The surface covered by this binder is a shallow, largely greasy face of the target. Helices supply most of it, with small alanines and glycines set among larger aliphatic side chains. A strand edge and several loops border it, bringing polar and charged groups. The target is a bacterial polymerase beta nucleotidyltransferase domain-containing protein, from a family of enzymes that transfer nucleotides. The binder is a nanobody, a single antibody domain that reaches its target mainly through three loops, CDR1, CDR2 and CDR3.

Target sequence: MTSTIPTQAPQRFGLPEAAIGAIQLVMAAHPEVERAILYGSRAIGRQRPASDIDLTLIGAAITPGTMARIEAELDDLLLPWMIDLSRLADLSHPPLREHIERVGVVLYGREPSPAGTP

Starting nanobody sequence: QVQLQESGGGLVQAGDSLRLSCAASGRTISDYVMGWFRQAPGKEREFVAASHEITIYADSVKGRFTISRNNAKNTVYLQMNSLKPEDTAVYYCVAVLIPDPLDPRGLYPKLYWGQGTQVTVSS

Predicted starting complex, target first:
Amino acid sequence: MTSTIPTQAPQRFGLPEAAIGAIQLVMAAHPEVERAILYGSRAIGRQRPASDIDLTLIGAAITPGTMARIEAELDDLLLPWMIDLSRLADLSHPPLREHIERVGVVLYGREPSPAGTP
Amino acid sequence: QVQLQESGGGLVQAGDSLRLSCAASGRTISDYVMGWFRQAPGKEREFVAASHEITIYADSVKGRFTISRNNAKNTVYLQMNSLKPEDTAVYYCVAVLIPDPLDPRGLYPKLYWGQGTQVTVSS
């Protein structure tokens, strides 16, 4: 039993809070990530139970290696949903970028720290 | 809010085991995703493990480290087995309160960090 998400737990975007927190901790391990933006059906409240989790990352220092490590770590969460991960800077399709700008929800953001916390 | 204090660090030899504790006060840990990070000299903090209803481990520690919690003692543990010199670092406990998206103040997740405990593994 690698991952069990209670159906009665409080939910945000159709996701249990435990799943959201696990995603946030993965992002926190990578100081290159400045923000993670949720978009798509879950951001606008039109998701189905099996809808993908559409995430795009913001951070000037994010490399392809960073993306690969984050993707592997998200896969290791063993969540029952597919996570569609991208870097915002790599998305060139104007309607998609406009959608993200209009409806995107900050799921994770680094706050400045006074003492060197990444 | 929640305050975290790590303990149990020290100097050990390669192959030894060590158990870190993270005592929480101010809030109960049952409502948080709890985790461990570490920072070796001259490096950025790196993820080690996280726990709530699921557990997640960094690849470098998977199979050797186990995160656990005791809600009655409001404490999170990191059992570290088969320690290597590469595990030398300051280990930090971390807690994440998932924000309510209907509350404007909760648009960004808030991370709470402990003070850190030093683990040194000699060869």

Both chains are numbered sequentially from their first residue, so the nanobody numbers do not follow an antibody scheme. On the target, the helical part of the site includes Glu17, Ala18, Ala22, Leu25 and Leu77. Arg12 and Pro16 lie in loops, and Val105 to Gly109 form a strand. Acidic and basic groups both occur here, so charge matters as well as greasy contact.

Every structure and every gain or loss described here was computed by a model judging predicted interfaces; none was measured. For the starting nanobody, the model could not settle on a trustworthy arrangement against the target, so its residues could not be assigned dependable contacts. It served as the first current lead.

### I56L, I98V, P109I and L111M

The first variant carried four swaps, one in CDR2 (Ile56) and three in CDR3 (Ile98, Pro109 and Leu111). All exchanged one hydrophobic residue for another, and none of the old side chains had a dependable contact. The variant underperformed the current lead in silico, and the starting nanobody was kept. The new residues had no reliable placement either, so the contacts could not explain the loss or divide it among the swaps.

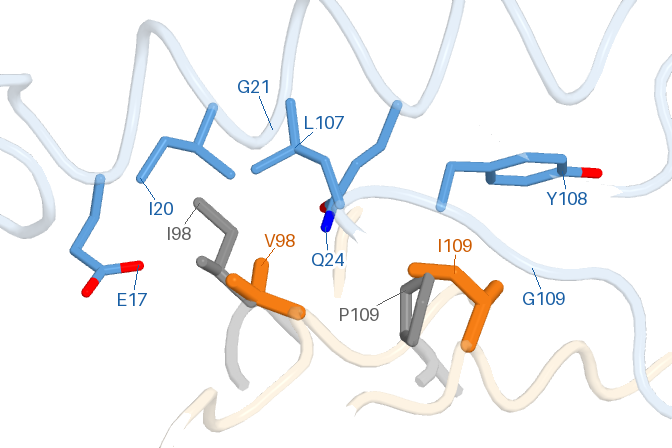
In this close-up of P109I and I98V, the old side chains are gray, the new ones orange, and the target's residues, including Glu17, Gln24 and Tyr108, blue. In every panel, a dashed line is a polar contact in that particular model; the discussion ignores those that don't recur across predictions.

### V33I, A50F, E53M and P109Y

The next variant enlarged Val33 in CDR1 and Ala50 in CDR2, replaced the acidic Glu53 of CDR2 with Met, and put an aromatic Tyr at Pro109 of CDR3. The old residues again had no assignable partners. Predicted binding was weaker than the current lead's, and the four swaps were dropped. The interface remained unresolved, leaving open whether added bulk, the lost charge or the lost proline did the harm.

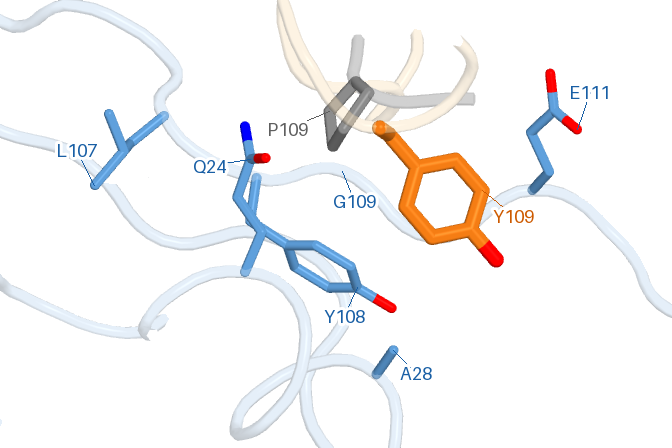
Close-up of P109Y, with the target's Gln24, Ala28, Tyr108 and Glu111 among the residues drawn.

### P109I

Here Pro109, in the later part of CDR3, was changed to Ile by itself, still from a lead without dependable contacts. The predicted effect was negative, so the proline stayed. This swap was therefore enough to cause a loss without the three that accompanied it in the first variant. Ile109 gained no reliable contact. One plausible reason is that proline stiffens a loop, and Ile gives up that stiffness.

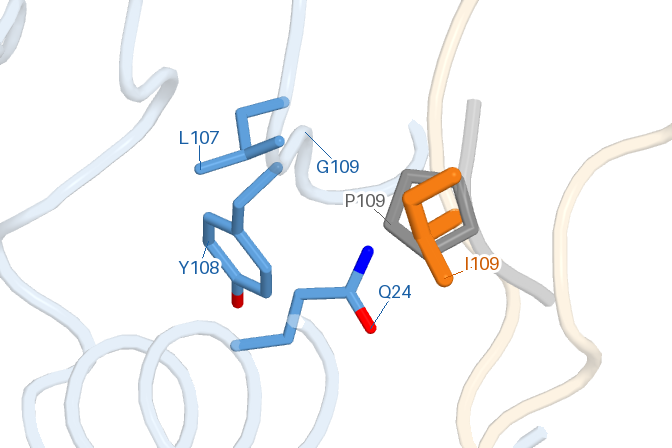
Close-up of P109I, with the target's Gln24, Leu107, Tyr108 and Gly109 drawn.

### I29L, H52G, V96L and P101E

This variant spread its swaps over all three loops: Ile29 in CDR1, His52 in CDR2, and Val96 and Pro101 in CDR3. It removed a whole side chain at 52 and introduced a negative charge at 101. None of the replaced residues had a settled partner on the target. The variant scored below the current lead, which was retained. No contact emerged to account for the result, and the four effects could not be separated.

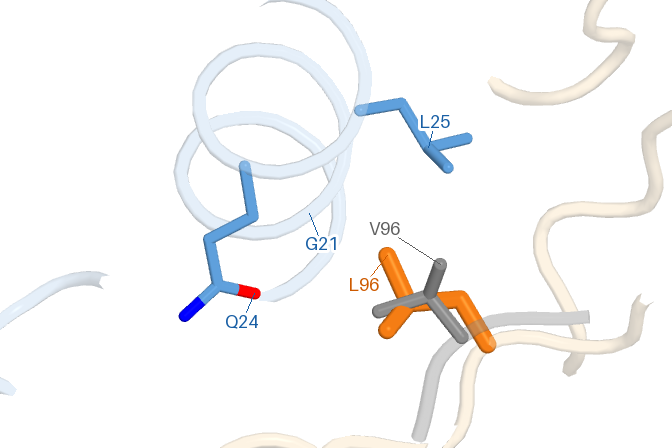
Close-up of V96L, with the target's Gly21, Gln24 and Leu25 drawn.

### P109L

Pro109 was again changed alone, this time to Leu, a flexible aliphatic residue of similar greasiness to Ile. The proline still had no confidently modelled contact. The swap was predicted to destabilize the complex, and it was not carried forward. Leu109 had no dependable contact either. Since Ile and Leu both failed here as single swaps, the shared loss of proline's rigidity remained a reasonable, though unproven, explanation.

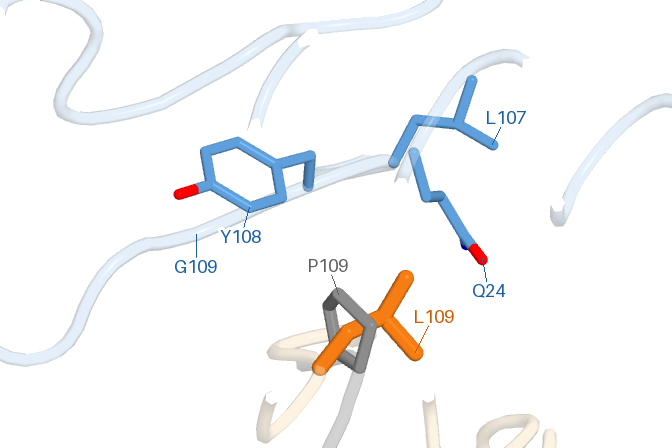
Close-up of P109L, with the target's Gln24, Leu107, Tyr108 and Gly109 drawn.

### V96F, I98Y, P99E and P109T

Four CDR3 residues changed together. Val96 and Ile98 became aromatic, Pro99 became acidic and Pro109 became a small polar Thr. The old side chains had no assignable contacts. In silico, the combination fell short of the current lead, and the starting nanobody remained in place. The new side chains were no better placed. With two prolines lost and two larger rings added at once, the cause could not be assigned.

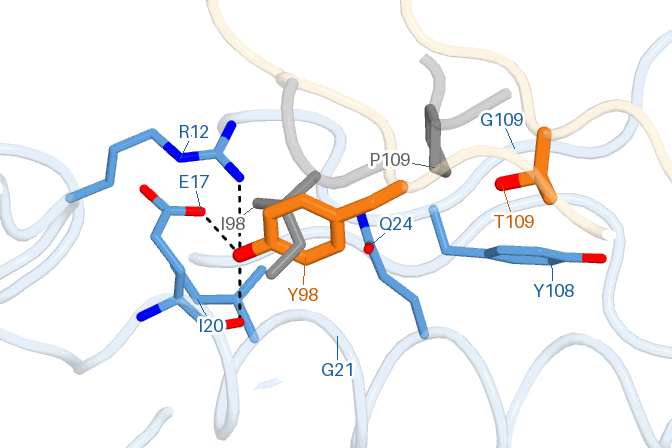
Close-up of I98Y and P109T, with the target's Arg12, Glu17, Gln24 and Tyr108 among the residues drawn.

### D100K

A single swap reversed the charge at position 100 in CDR3, from acidic Asp to basic Lys. Asp100 had no dependable contact beforehand. The variant outperformed the current lead by a wide margin in silico and became the new lead. The model now resolved an interface, yet Lys100 itself had no steady contact with the target. The contacts therefore do not explain the gain; an effect of the charge reversal on the loop or its surroundings is possible, but only an inference.

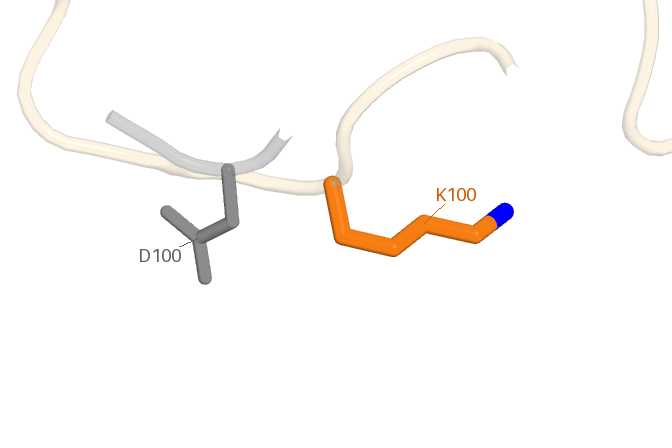
Close-up of D100K, with the old binder laid onto the new pose and no target residue close enough to be drawn.

### P104W

With a resolved pose, old contacts could be read. Pro104 in CDR3 rested against the target's Phe13 and Val105, and this swap replaced it with the much larger, aromatic Trp. Predicted binding became far weaker, and Pro104 was kept. The model no longer found a trustworthy arrangement, so Trp104 had no contacts to report. Its bulk may have been hard to accommodate in this version of the interface.

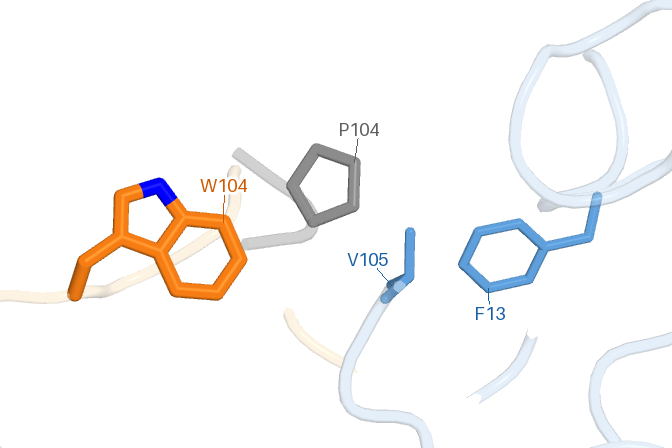
Close-up of P104W, with the variant laid onto the earlier design's pose and the target's Phe13 and Val105 drawn.

### I56L

In the current lead, Ile56 of CDR2 sat against a greasy patch made by the target's Ala18, Ala19, Ala22, Leu77 and Leu79. The swap to Leu kept the size and hydrophobicity but moved the branch point along the side chain. It scored far below the current lead, and Ile56 was retained. The dependable pose was lost. Shape may matter here as much as greasiness, with the branch close to the backbone suiting this patch better.

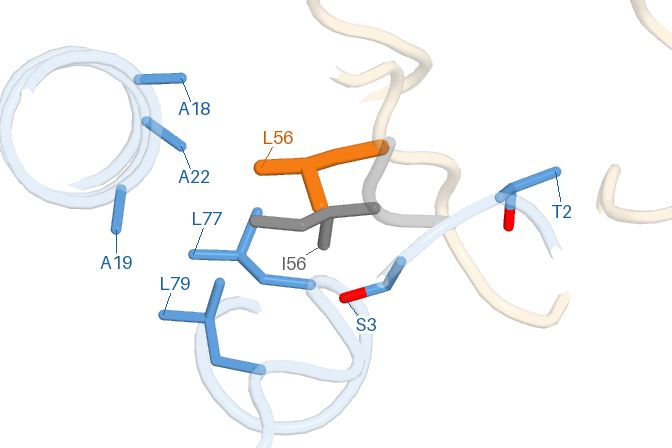
Close-up of I56L, with the target's Ala18, Ala19, Ala22, Leu77 and Leu79 among the residues drawn.

### I56F, Y57L, I98Q and P99L

This variant changed two neighbors in CDR2 and two in CDR3. Ile56 lay on the same alanine and leucine patch, while Tyr57 made only slight contact with Asp76 and Leu77. Ile98 lay against the target's Glu17, and Pro99 against its Arg12. Together the swaps were predicted to destabilize the complex severely, so all four were rejected. No reliable interface remained, and the damage could not be apportioned between the lost ring at 57, the new ring at 56 and the CDR3 changes.

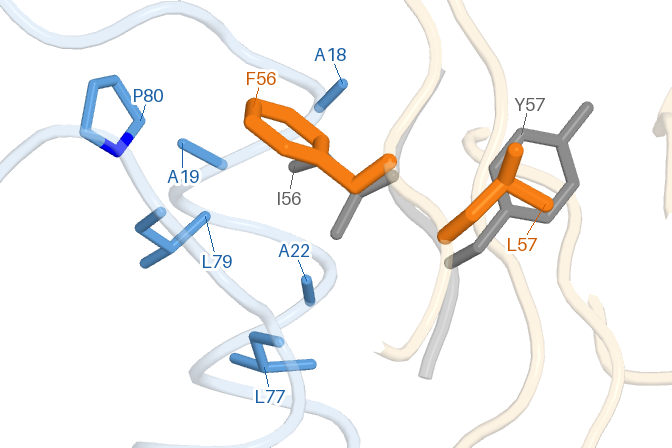
Close-up of I56F and Y57L, with the target's Ala18, Ala22, Leu77 and Leu79 among the residues drawn.

### E53D

Glu53 of CDR2 touched the target's Pro16, and its side chain hydrogen-bonded to the backbone of Glu17. The swap to Asp kept the negative charge on a shorter side chain. The predicted effect was positive, and E53D joined D100K in the current lead. Asp53 still met Pro16, now also lay against Glu17, and hydrogen-bonded to the backbone of both Glu17 and Ala18. The shorter acid may suit this stretch of backbone better, even though the binder's His52 gave up its contact with Ala18.

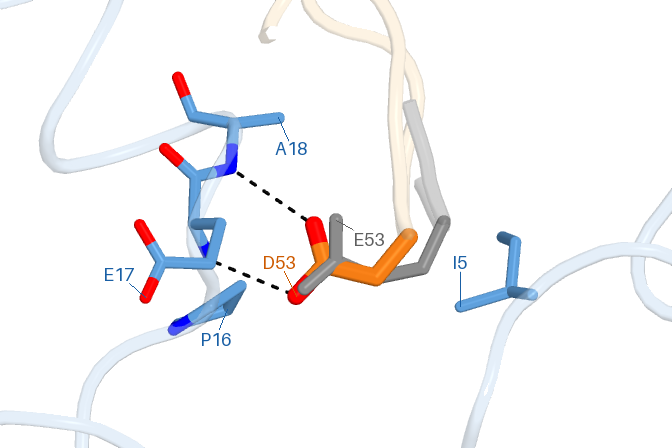
Close-up of E53D, with the target's Ile5, Pro16, Glu17 and Ala18 drawn.

### I56V

Ile56 was revisited alone, with Val as the replacement. In the current lead it lay against the target's Ala18, Ala19, Leu77 and Leu79. The variant performed on a par with the lead in silico, so Ile56 stayed for the time being. Val56 kept Ala18, Leu77 and Leu79 and touched Ala22 instead of Ala19. Val is smaller than Ile but also branches next to the backbone, which may be why it was tolerated where Leu was not.

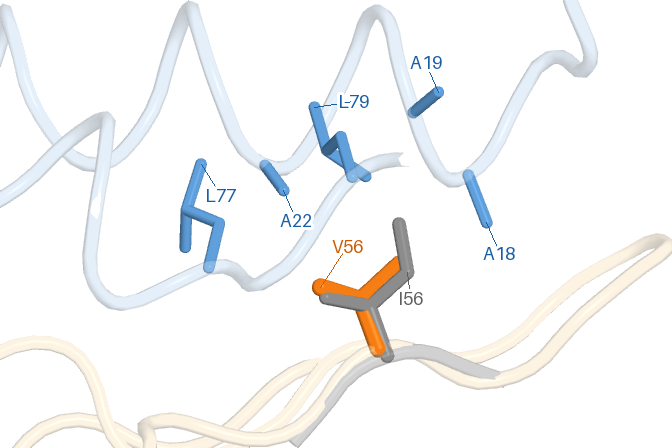
Close-up of I56V, with the target's Ala18, Ala19, Ala22, Leu77 and Leu79 drawn.

### H52Y, I56V, A58R and P104W

Three swaps fell in CDR2 and one in CDR3. His52 lay against the target's Glu17, Ile56 sat on the alanine and leucine patch, and Ala58 just reached Asp76. Pro104 no longer had a steady contact in this lead. The combined variant outperformed the current lead in silico, and all four swaps were carried forward.

Tyr52 kept the contact with Glu17, Val56 met the patch as it had alone, and Arg58 still only grazed Asp76. Trp104 now lay against Gln11 and Arg12. Its unchanged neighbor, the binder's Arg105, gained contact with Val105 and side-chain hydrogen bonds to the backbone of Ala43 and Val103, while Val33 lost Gly21. The added CDR3 contacts may have contributed, but no single swap can be credited. P104W had failed alone in an earlier lead, so its effect appears to depend on its surroundings.

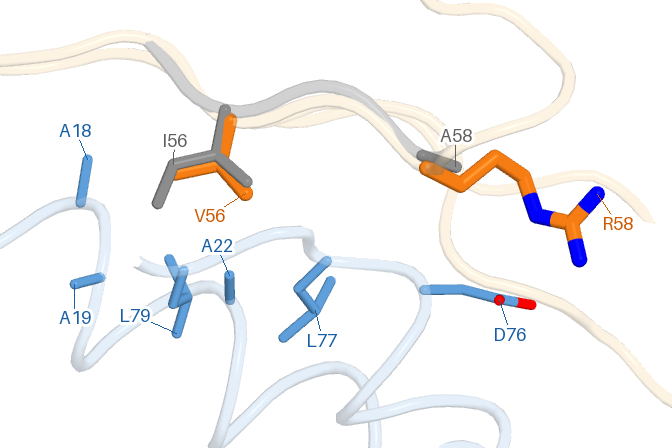
Close-up of I56V and A58R, with the target's Ala18, Ala22, Asp76, Leu77 and Leu79 among the residues drawn.

### Y57K

Tyr57 of CDR2 made only glancing contact with the target's Asp76 and Leu77. The swap to Lys removed its aromatic ring and added a positive charge, which might have been expected to suit Asp76. Predicted binding was instead much weaker, and Tyr57 was kept. Lys57 found no steady partner, and the whole pose moved. The binder's Val33 left Glu17 for Gly21 and Ala22, while its Phe47 left Ala22 and Leu25 for Glu73. The ring may help to hold the loop in place, a role that its slight target contact would not reveal.

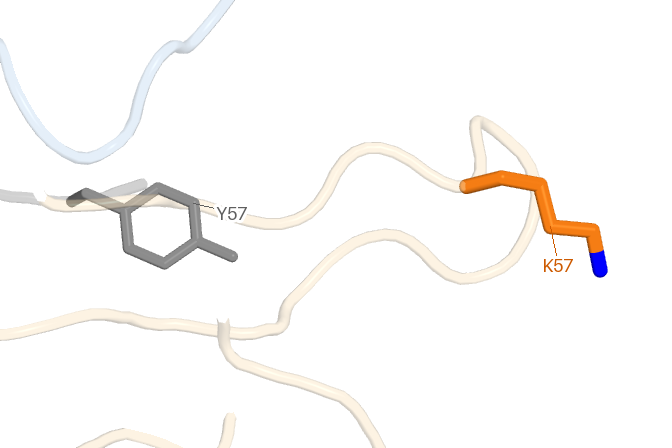
Close-up of Y57K, with the old binder laid onto the new pose and no target residue close enough to be drawn.

### V33K

Val33 in CDR1 lay against the target's Glu17 and Ala18. This swap exchanged a compact hydrophobic side chain for a long, positively charged one. The variant scored far below the current lead, and Val33 stayed. The model lost its confident arrangement, so no contact between Lys33 and the acidic Glu17 could be established. A long charged chain was probably a poor replacement for a small greasy one at this close-packed spot.

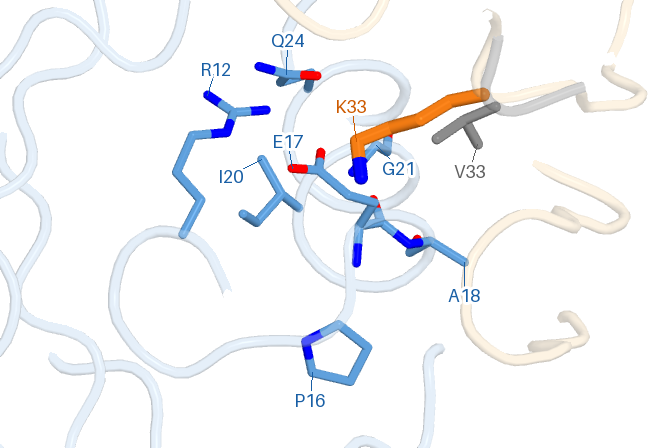
Close-up of V33K, with the variant laid onto the earlier design's pose and the target's Pro16, Glu17, Ala18 and Gly21 among the residues drawn.

### D53G, I54L, L107A and P109K

Two CDR2 and two CDR3 residues changed here. Asp53 touched Pro16 and Glu17 and hydrogen-bonded through its side chain to the backbone of Glu17 and Ala18. Ile54 also lay against Pro16. Leu107 only grazed Val106, whereas Pro109 rested on Gln24 and Tyr108. The variant was predicted to destabilize the complex greatly, and none of its swaps was retained. The pose became unreliable. Glycine cannot replace Asp53's side-chain hydrogen bonds, but the share of the loss due to that swap remains unknown.

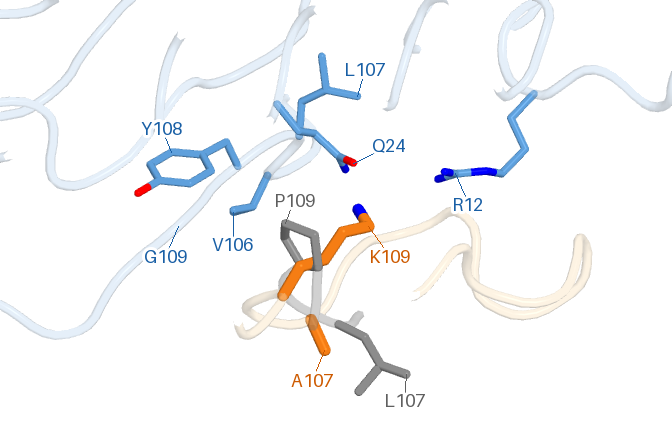
Close-up of P109K and L107A, with the target's Gln24, Val106, Leu107 and Tyr108 among the residues drawn.

### P99N

Pro99 in CDR3 lay against the target's Arg12. A swap to Asn made this position polar and more flexible. The predicted effect was negative, and Pro99 was kept. Asn99 made only a faint contact with Arg12. Nearby, Trp104 lost both Gln11 and Arg12, and Arg105 lost its hydrogen bond to the backbone of Ala43. Losing the stiff proline may have loosened the loop that presents these residues.

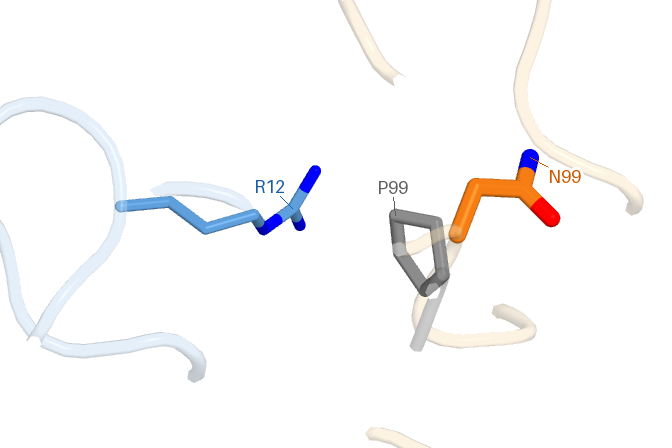
Close-up of P99N, with the target's Arg12 drawn.

### The best design and what this target wants

The best design was the variant that brought in H52Y, I56V, A58R and P104W on top of D100K and E53D. Its predicted interface was confident, and it scored far above the starting nanobody.

Final nanobody sequence: QVQLQESGGGLVQAGDSLRLSCAASGRTISDYVMGWFRQAPGKEREFVAASYDITVYRDSVKGRFTISRNNAKNTVYLQMNSLKPEDTAVYYCVAVLIPKPLDWRGLYPKLYWGQGTQVTVSS

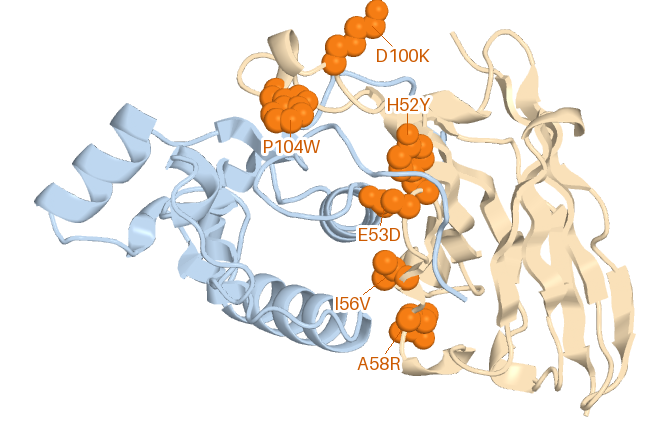
The whole final complex, with the target pale blue, the binder pale orange and the side chains that differ from the start shown as orange spheres.

The predictions favor a binder that covers the target's greasy helical face with compact hydrophobic side chains. Position 56 favored Ile or Val against Ala18, Leu77 and Leu79; Leu failed there alone, and Phe failed in a group. Val33 suited Glu17 and Ala18, where Lys did not. The framework's Phe37 and Phe47 added contact around Leu25.

At position 53, a short acid was favored, with its side chain hydrogen-bonding to the backbone of Glu17 and Ala18. Replacements without that acid appeared only in losing groups, so their individual cost is uncertain. Tyr57 is best left alone: Lys was strongly unfavorable, despite the slight contact made by the original ring.

In CDR3, the predictions favored keeping Pro99 and Pro109. Asn at 99, and Ile or Leu at 109, each lost ground alone. Lys100 was strongly favored over Asp, for reasons the contacts do not show. Trp104 helped only as part of a group and failed alone in an earlier lead, so it should be tested in context. Tyr52 and Arg58 carry the same doubt, since neither was tried alone.

Charge needs care at the edges. The framework's Glu44 formed a predicted salt bridge with the target's Arg69, but the binder's Asp59 sat close to the like-charged Asp76 even while their backbones hydrogen-bonded. The predictions advise against a long charged side chain at position 33, a changed branching shape at 56, and the loss of the CDR3 prolines at 99 and 109.